# Antibody Fv variants against bacterial small ribosomal subunit protein bS16

Target, bS16 (residues cited without a chain prefix): MAVKMRLTRIGKKHAPFYRIVITDSRNARDGKILENLGTYDALKSTLVQLHQERVEFWLGQGAVPTDSVKRIYAQHKKTAVAA

Starting Fv, with heavy (HC) and light (LC) chains each numbered sequentially: VH: EVQLVESGGGLVQPGGSLRLSCAASGFTITFFQMNWVRQAPGKGLEWVGEIKNKKKGYTTHYAESVKGRFTISRDDSKNSLYLQMNSLKTEDTAVYYCARAMYTISADGVVVVGFDPWGQGTTVTVSS VL: DIVMTQTPLSLSVTPGQPASISCKSSQSLLRSDGYNALNWVLQKPGQSPQRLIYEASTRASGVPDRFSGSGSGTDFTLKISRVEAEDVGVYYCMQNYNLYTFGQGTKLEIK

The predicted pose of the binder on its target:
Amino acid sequence: MAVKMRLTRIGKKHAPFYRIVITDSRNARDGKILENLGTYDALKSTLVQLHQERVEFWLGQGAVPTDSVKRIYAQHKKTAVAA
Amino acid sequence: EVQLVESGGGLVQPGGSLRLSCAASGFTITFFQMNWVRQAPGKGLEWVGEIKNKKKGYTTHYAESVKGRFTISRDDSKNSLYLQMNSLKTEDTAVYYCARAMYTISADGVVVVGFDPWGQGTTVTVSS
Amino acid sequence: DIVMTQTPLSLSVTPGQPASISCKSSQSLLRSDGYNALNWVLQKPGQSPQRLIYEASTRASGVPDRFSGSGSGTDFTLKISRVEAEDVGVYYCMQNYNLYTFGQGTKLEIK
Repeated sequence: MAVKMRLTRIGKKHAPFYRIVITDSRNARDGKILENLGTYDALKSTLVQLHQERVEFWLGQGAVPTDSVKRIYAQHKKTAVAA
Repeated sequence: EVQLVESGGGLVQPGGSLRLSCAASGFTITFFQMNWVRQAPGKGLEWVGEIKNKKKGYTTHYAESVKGRFTISRDDSKNSLYLQMNSLKTEDTAVYYCARAMYTISADGVVVVGFDPWGQGTTVTVSS
Repeated sequence: DIVMTQTPLSLSVTPGQPASISCKSSQSLLRSDGYNALNWVLQKPGQSPQRLIYEASTRASGVPDRFSGSGSGTDFTLKISRVEAEDVGVYYCMQNYNLYTFGQGTKLEIK
């Protein structure tokens, strides 16, 4: 059915880290993660780790990125260009 | 070890027909938009056409230079892509590559960003 | 149709020196989300084409950081900071704003 690419929080109160994950939209929220695609540091607004090949694979499968994932990807591109 | 291998190239007279095949291994084409790109001798690359995946209804689009003469099809159960070329002209002489679309995320959604991998190509010569 | 124009059509470069290739489109490739629909492709001698850069400036996986892309709208540049022998080949820009169109190619040679 619908496969989503979304964030799930893994950091503590003052260290907001997130994983970019693949979930099935029919599963409970945060219940069944199909794959981990990377790590986002919300304090620094940076993608610390990104599994590019797996992102590309799941996009080929029709995975739908959430608005948060789209924003983070756009921000990542800006910081890569600013150097 | 993701690979695409083209076959079916050869010599054909103007007005003739030829069918090219592209066999994929190391991945399942079912999930991907697939493309044909050609390169005339001593010339640059020219996109020929695309075929979308099953989720997108296998919709096809073609370069104006081949529209109405070329037909792209796929058989996902055989992990294969095809190019049927009819009413061939001398300017269709080229090496023909198949290529898998790659995707990225933009602010507005998921978009295609080039092709990877490319096959090794098969040569078509249209000559009297 | 979107026309892609590359300059120069050929370059001869001493190893270790920089190289710069220009690509101009007949219309803007800037999408409403701020991304440019511009890609760079390399074809090494006797090989199939390979993806180099997408969205004007993002390097594909495995591409050395001596390759950089820049530009927006209609004007784009590929730079190689220090050319190496394995960089020989033909470089193409490709738009994917509406279907796909390649530039004519720029042949890079080592001297």

All structures and binding effects described here were computed predictions, not laboratory measurements.

Step 1. HC Ile105→Leu + LC Ser57→Glu ranked far lower than the start, which remained the parent sequence. In CDR-H3, HC Ile105 had nestled among Met5, Leu59, Pro65, Lys70 and Tyr73, while LC Ser57 only grazed Val81. The variant could not be placed reliably. That largely hydrophobic patch may need isoleucine's shape, although the added charge could also have been responsible.

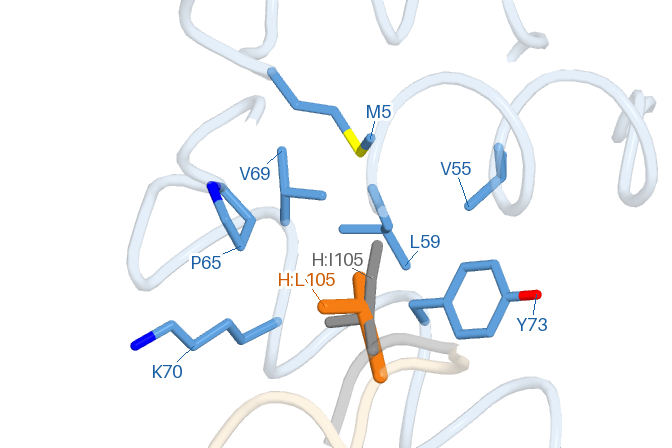
HC Ile105→Leu, with the old side chain gray, the new one orange, and target residues including Met5, Leu59 and Tyr73 blue. The close-ups each come from a single predicted structure, whose polar contacts are dashed; a bond that most other predictions lack is treated as absent in the text.

Step 2. HC Val110→Glu + LC Tyr35→Ala was expected to hurt binding. HC Val110 had rested against Leu59 and Pro65, whereas the glutamate paired with Arg54 in a different pose. The alanine lost the tyrosine's backbone hydrogen bond to Ala74 and its contact with Lys77. The new salt bridge apparently did not repay these losses.

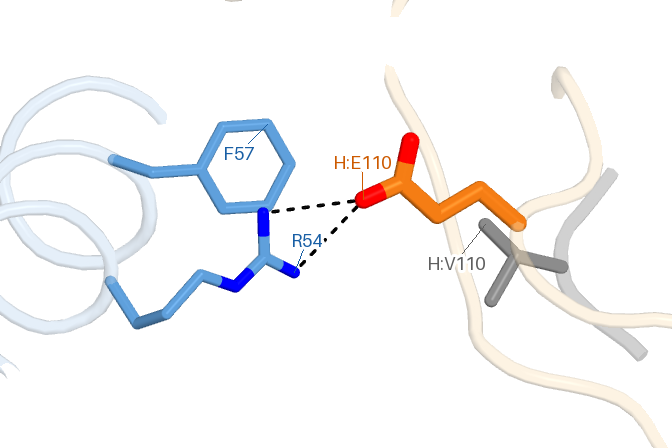
HC Val110→Glu near Arg54 and Phe57, with the old binder overlaid on the new pose.

Step 3. HC Thr104→Val + LC Ser57→Pro was predicted to destabilize the complex severely, leaving no dependable pose. HC Thr104 had only brushed Leu59 and Tyr73, and LC Ser57 was similarly peripheral, so the contacts did not explain the drop.

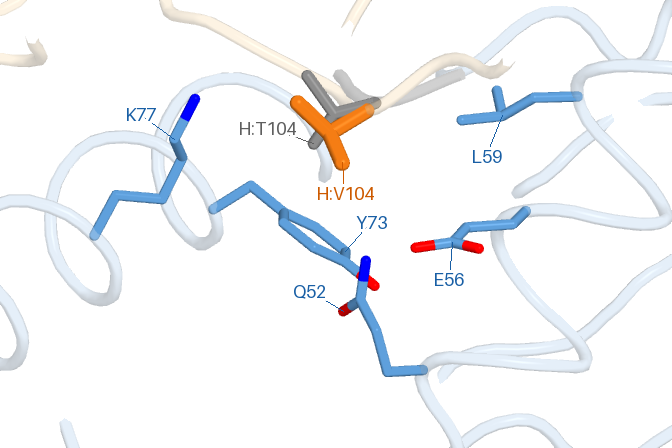
HC Thr104→Val beside Leu59, Tyr73 and Lys77.

Step 4. HC Phe31→Asn + HC Ala107→Ile ranked higher and became the parent sequence. In CDR-H1, the phenylalanine had simply leaned on Gln61; asparagine also hydrogen-bonded to its backbone and reached Gly62. The isoleucine lay against Arg71, where alanine had only skimmed Lys70. A small polar group plausibly suited the target loop's exposed backbone, but neither edit was tested alone.

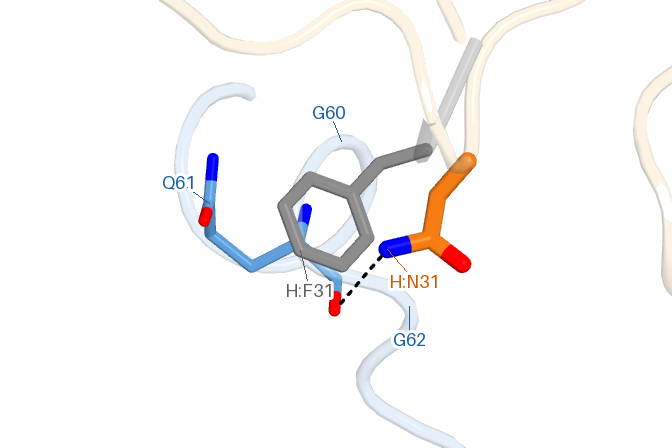
HC Phe31→Asn near Gly60, Gln61 and Gly62, with the old binder overlaid on the new pose.

Step 5. With HC Ile107→Val + LC Ser61→Tyr, the design ranked lower. The shorter valine met Ala74 instead of Arg71. In CDR-L2, the tyrosine stayed against Glu53 but lacked the serine's hydrogen bond to it. Either change could have accounted for the decline.

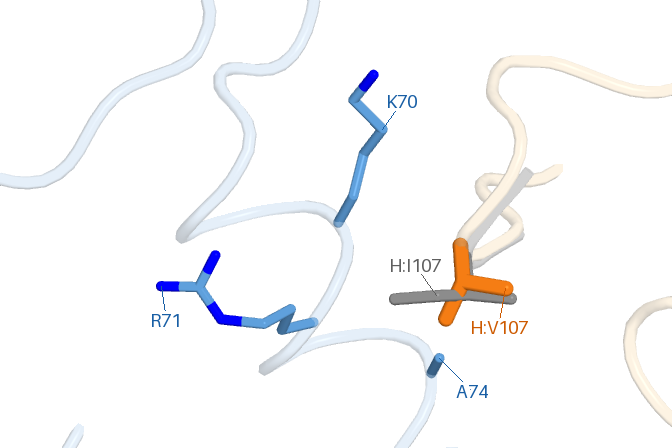
HC Ile107→Val beside Lys70, Arg71 and Ala74.

Step 6. HC Met102→Asn + HC Tyr103→Trp was expected to hurt binding badly. These CDR-H3 neighbors had covered Glu56 and Leu59, respectively, along one target helix, and the variant had no trustworthy placement. Shortening one side chain while enlarging the next may have spoiled that fit.

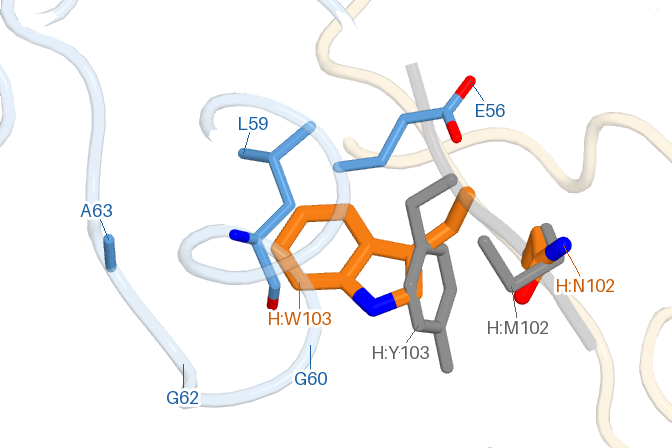
HC Met102→Asn + HC Tyr103→Trp, overlaid on the earlier pose near Glu56 and Leu59.

Step 7. HC Thr104→Leu + HC Gly109→Ala ranked far lower, with no convincing pose. The threonine had lightly touched Leu59, Tyr73 and Lys77, and the glycine Lys70. Such faint contacts explained little, though CDR-H3 may have needed these residues to hold its shape.

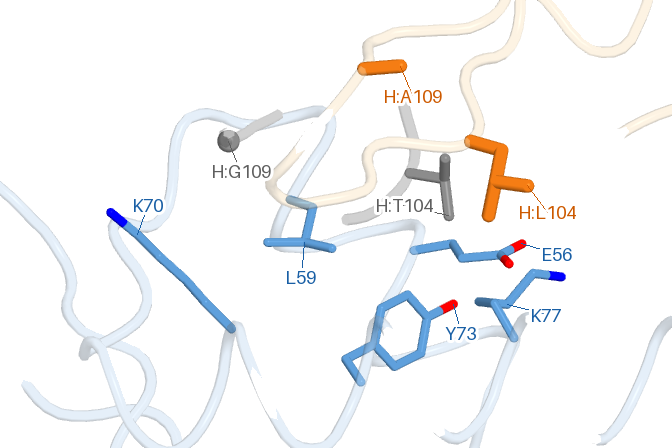
HC Thr104→Leu + HC Gly109→Ala near Leu59, Lys70 and Tyr73.

Step 8. LC Tyr35→Gln + LC Ser61→Leu was predicted to stabilize the complex and was carried forward. The glutamine stayed against Lys77 but gave up the tyrosine's contact with Val81 and its hydrogen bonds to the Lys77 and Lys78 backbone. Leucine exchanged the serine's hydrogen bond to Glu53 for packing across Gln52, Glu53 and Glu56, and HC Ile107 gained contact with Lys70. Broader packing seemed to outweigh the lost bonds.

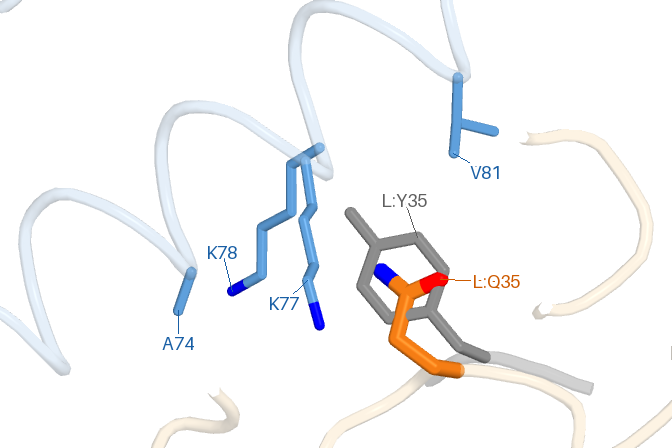
LC Tyr35→Gln beside Lys77, Lys78 and Val81.

Step 9. HC Asn31→Thr + HC Gly109→Ala ranked far lower than the new parent sequence. The threonine hydrogen-bonded to the backbone of Gly60 instead of Gln61, and the alanine remained at the fringe of Lys70. HC Thr104 gained a hydrogen bond to Lys77, but HC Ile107 left Lys70 and LC Leu61 left Glu56. The glycine edit, shared with step 7, was a plausible but unproven cause.

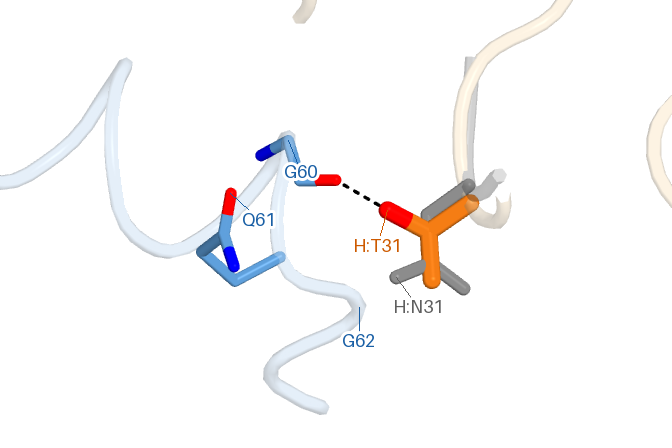
HC Asn31→Thr beside Gly60, Gln61 and Gly62.

Step 10. For HC Met102→Asp + LC Ser57→Ile, the prediction was a strongly destabilized complex with no reliable arrangement. The aspartate put a negative charge where methionine had lain against Glu56, suggesting repulsion. An effect of the bulkier isoleucine near Val81 could not be excluded.

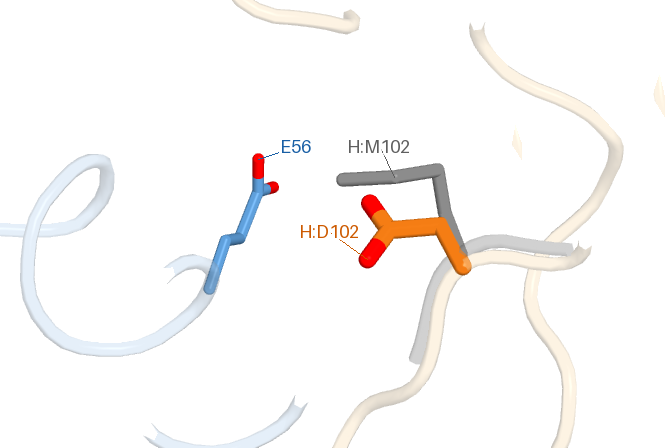
HC Met102→Asp, overlaid on the earlier pose beside Glu56.

Step 11. HC Phe32→Leu + LC Glu55→Ala was expected to hurt binding greatly. The leucine met Gly62 rather than Gly60, and the alanine removed a salt bridge to Lys77. The HC Ile105 backbone also lost its hydrogen bond to Lys77, and HC Ile107 its contact with Lys70. LC Arg31 no longer sat near the like-charged Lys77, but any relief was evidently too small.

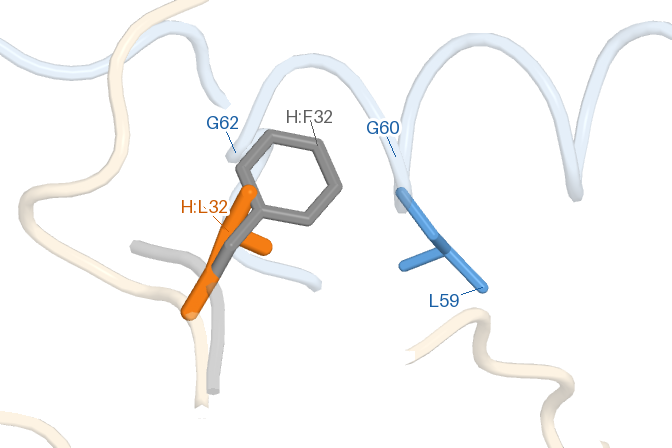
HC Phe32→Leu near Gly60 and Gly62, with the old binder overlaid on the new pose.

Step 12. HC Asn31→Leu + HC Ile107→Gln ranked much lower. Leucine could not keep the hydrogen bond to Gln61, and glutamine traded packing against Lys70 and Arg71 for glancing contacts. HC Arg100 and HC Met102 now engaged Gly60, but the methionine left Glu56, and both HC Tyr103 and HC Val110 came off Leu59. The disturbance thus appeared to spread through CDR-H3.

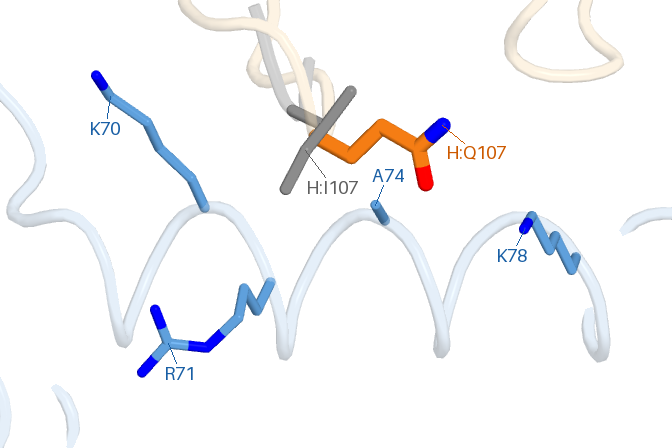
HC Ile107→Gln near Lys70, Arg71, Ala74 and Lys78.

Step 13. HC Ser106→Pro + LC Tyr54→His was predicted to destabilize the complex sharply, and its placement became uncertain. The serine had lain loosely by Lys70 and Lys77, while the framework tyrosine had hydrogen-bonded to Gln52. Proline may have distorted the backbone beside HC Ile105, though its effect was not isolated.

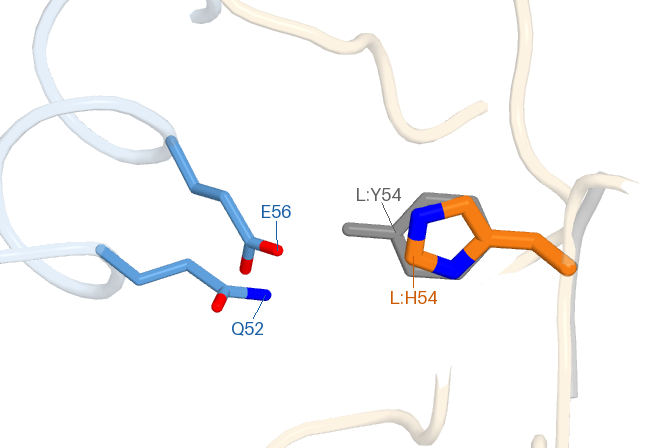
LC Tyr54→His, overlaid on the earlier pose near Gln52 and Glu56.

Step 14. LC Tyr54→Asn + LC Ser57→His ranked about level with the parent sequence and was not kept. The hydrogen bond to Gln52 disappeared, as did the contact of LC Leu61 with Glu56. In possible compensation, the histidine settled against Val81 and HC Thr104 hydrogen-bonded to Lys77.

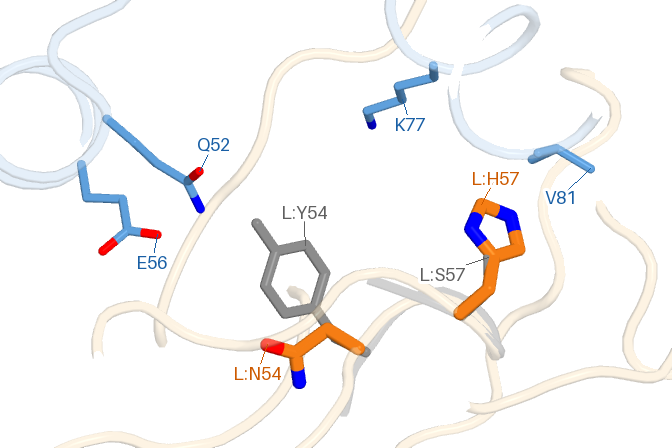
LC Tyr54→Asn + LC Ser57→His near Gln52, Lys77 and Val81.

Step 15. HC Phe32→Tyr + LC Gln35→Asp was expected to help binding, and both edits entered the parent sequence. The tyrosine kept an aromatic ring against Gly60. In CDR-L1, the aspartate formed a salt bridge with Lys77, and LC Arg31 was no longer close to that lysine. Better charge pairing was a likely explanation, although the edits were not separated.

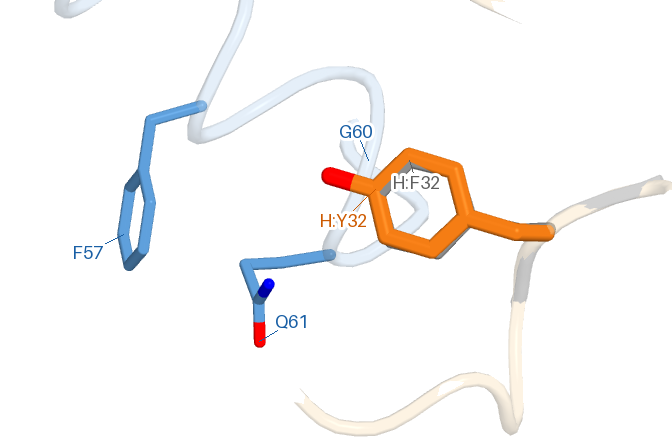
HC Phe32→Tyr beside Phe57, Gly60 and Gln61.

Step 16. HC Gly57→Ser + HC Ile107→Ala left the ranking essentially unchanged and was not adopted. Neither residue at HC position 57, in CDR-H2, made lasting contact with the target. The alanine only skirted Lys70 and Ala74, whereas isoleucine had pressed against Arg71 and Ala74, suggesting that this packing added little here.

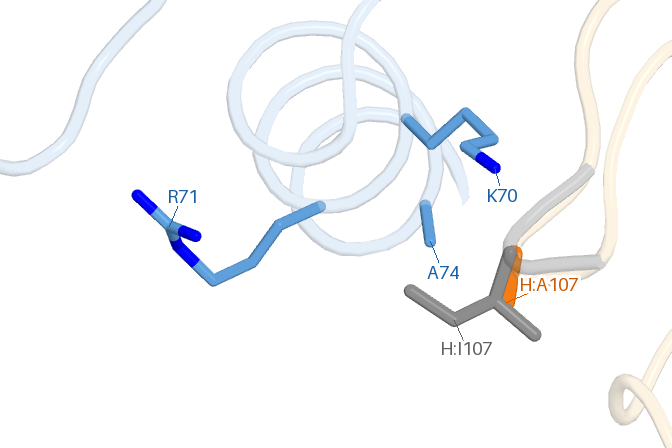
HC Ile107→Ala beside Lys70, Arg71 and Ala74.

Step 17. HC Tyr32→Leu + HC Ser106→Tyr ranked far lower and yielded no credible pose. As in step 11, leucine replaced a flat ring that probably suited the exposed backbone at Gly60. The large tyrosine may also have crowded the space near Lys70 and Lys77.

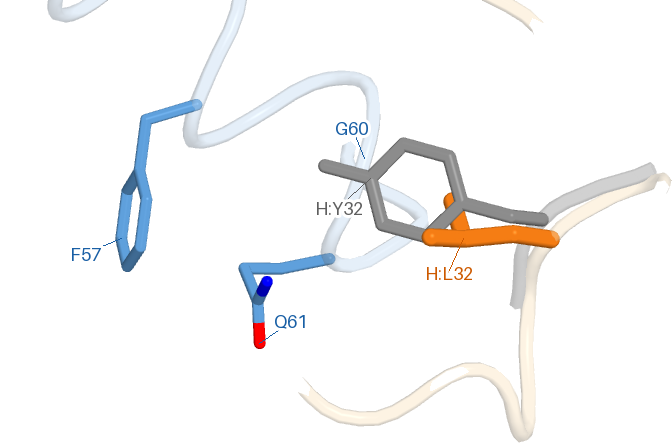
HC Tyr32→Leu, overlaid on the earlier pose near Phe57, Gly60 and Gln61.

The best design came from step 15 and carried HC Phe31→Asn + HC Phe32→Tyr + HC Ala107→Ile + LC Tyr35→Asp + LC Ser61→Leu. It ranked far higher than the start, and its interface was predicted with confidence.

Final Fv: VH: EVQLVESGGGLVQPGGSLRLSCAASGFTITNYQMNWVRQAPGKGLEWVGEIKNKKKGYTTHYAESVKGRFTISRDDSKNSLYLQMNSLKTEDTAVYYCARAMYTISIDGVVVVGFDPWGQGTTVTVSS VL: DIVMTQTPLSLSVTPGQPASISCKSSQSLLRSDGDNALNWVLQKPGQSPQRLIYEASTRALGVPDRFSGSGSGTDFTLKISRVEAEDVGVYYCMQNYNLYTFGQGTKLEIK

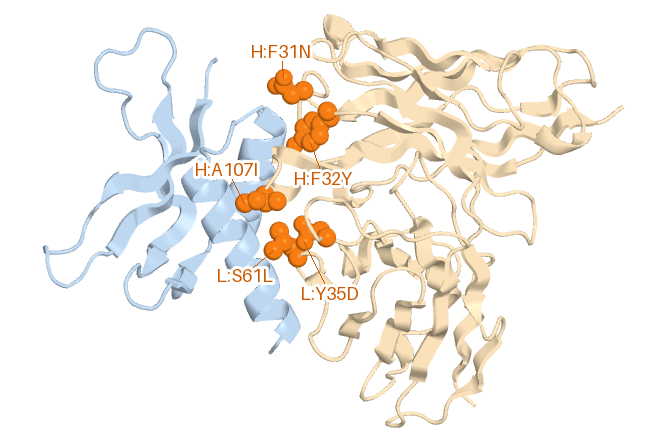
The final complex, with the target pale blue, the binder pale orange, and side chains that differ from the start as orange spheres.

Against bS16, the predictions favored a hydrophobic CDR-H3 core: HC Ile105 among Met5, Leu59, Pro65, Lys70 and Tyr73, HC Tyr103 and HC Val110 against Leu59, and an uncharged HC Met102 beside Glu56. Around it, they favored an aromatic ring at HC position 32 over Gly60, HC Asn31 hydrogen-bonded to the Gln61 backbone, and LC Leu61 along Gln52 and Glu53. They also favored complementary charges, with LC Asp35 and LC Glu55 at Lys77 and the unedited LC Arg51 at Glu56. HC positions 57 and 107 and LC positions 54 and 57 tolerated some substitutions.

Because edits came in pairs, the cautions were inferences. The predictions argued against acids at HC positions 102 and 110, leucine at HC positions 31, 32 or 105, loss of LC Glu55, and reshaping CDR-H3 at HC Thr104, HC Ser106 or HC Gly109, even though those residues made little direct contact.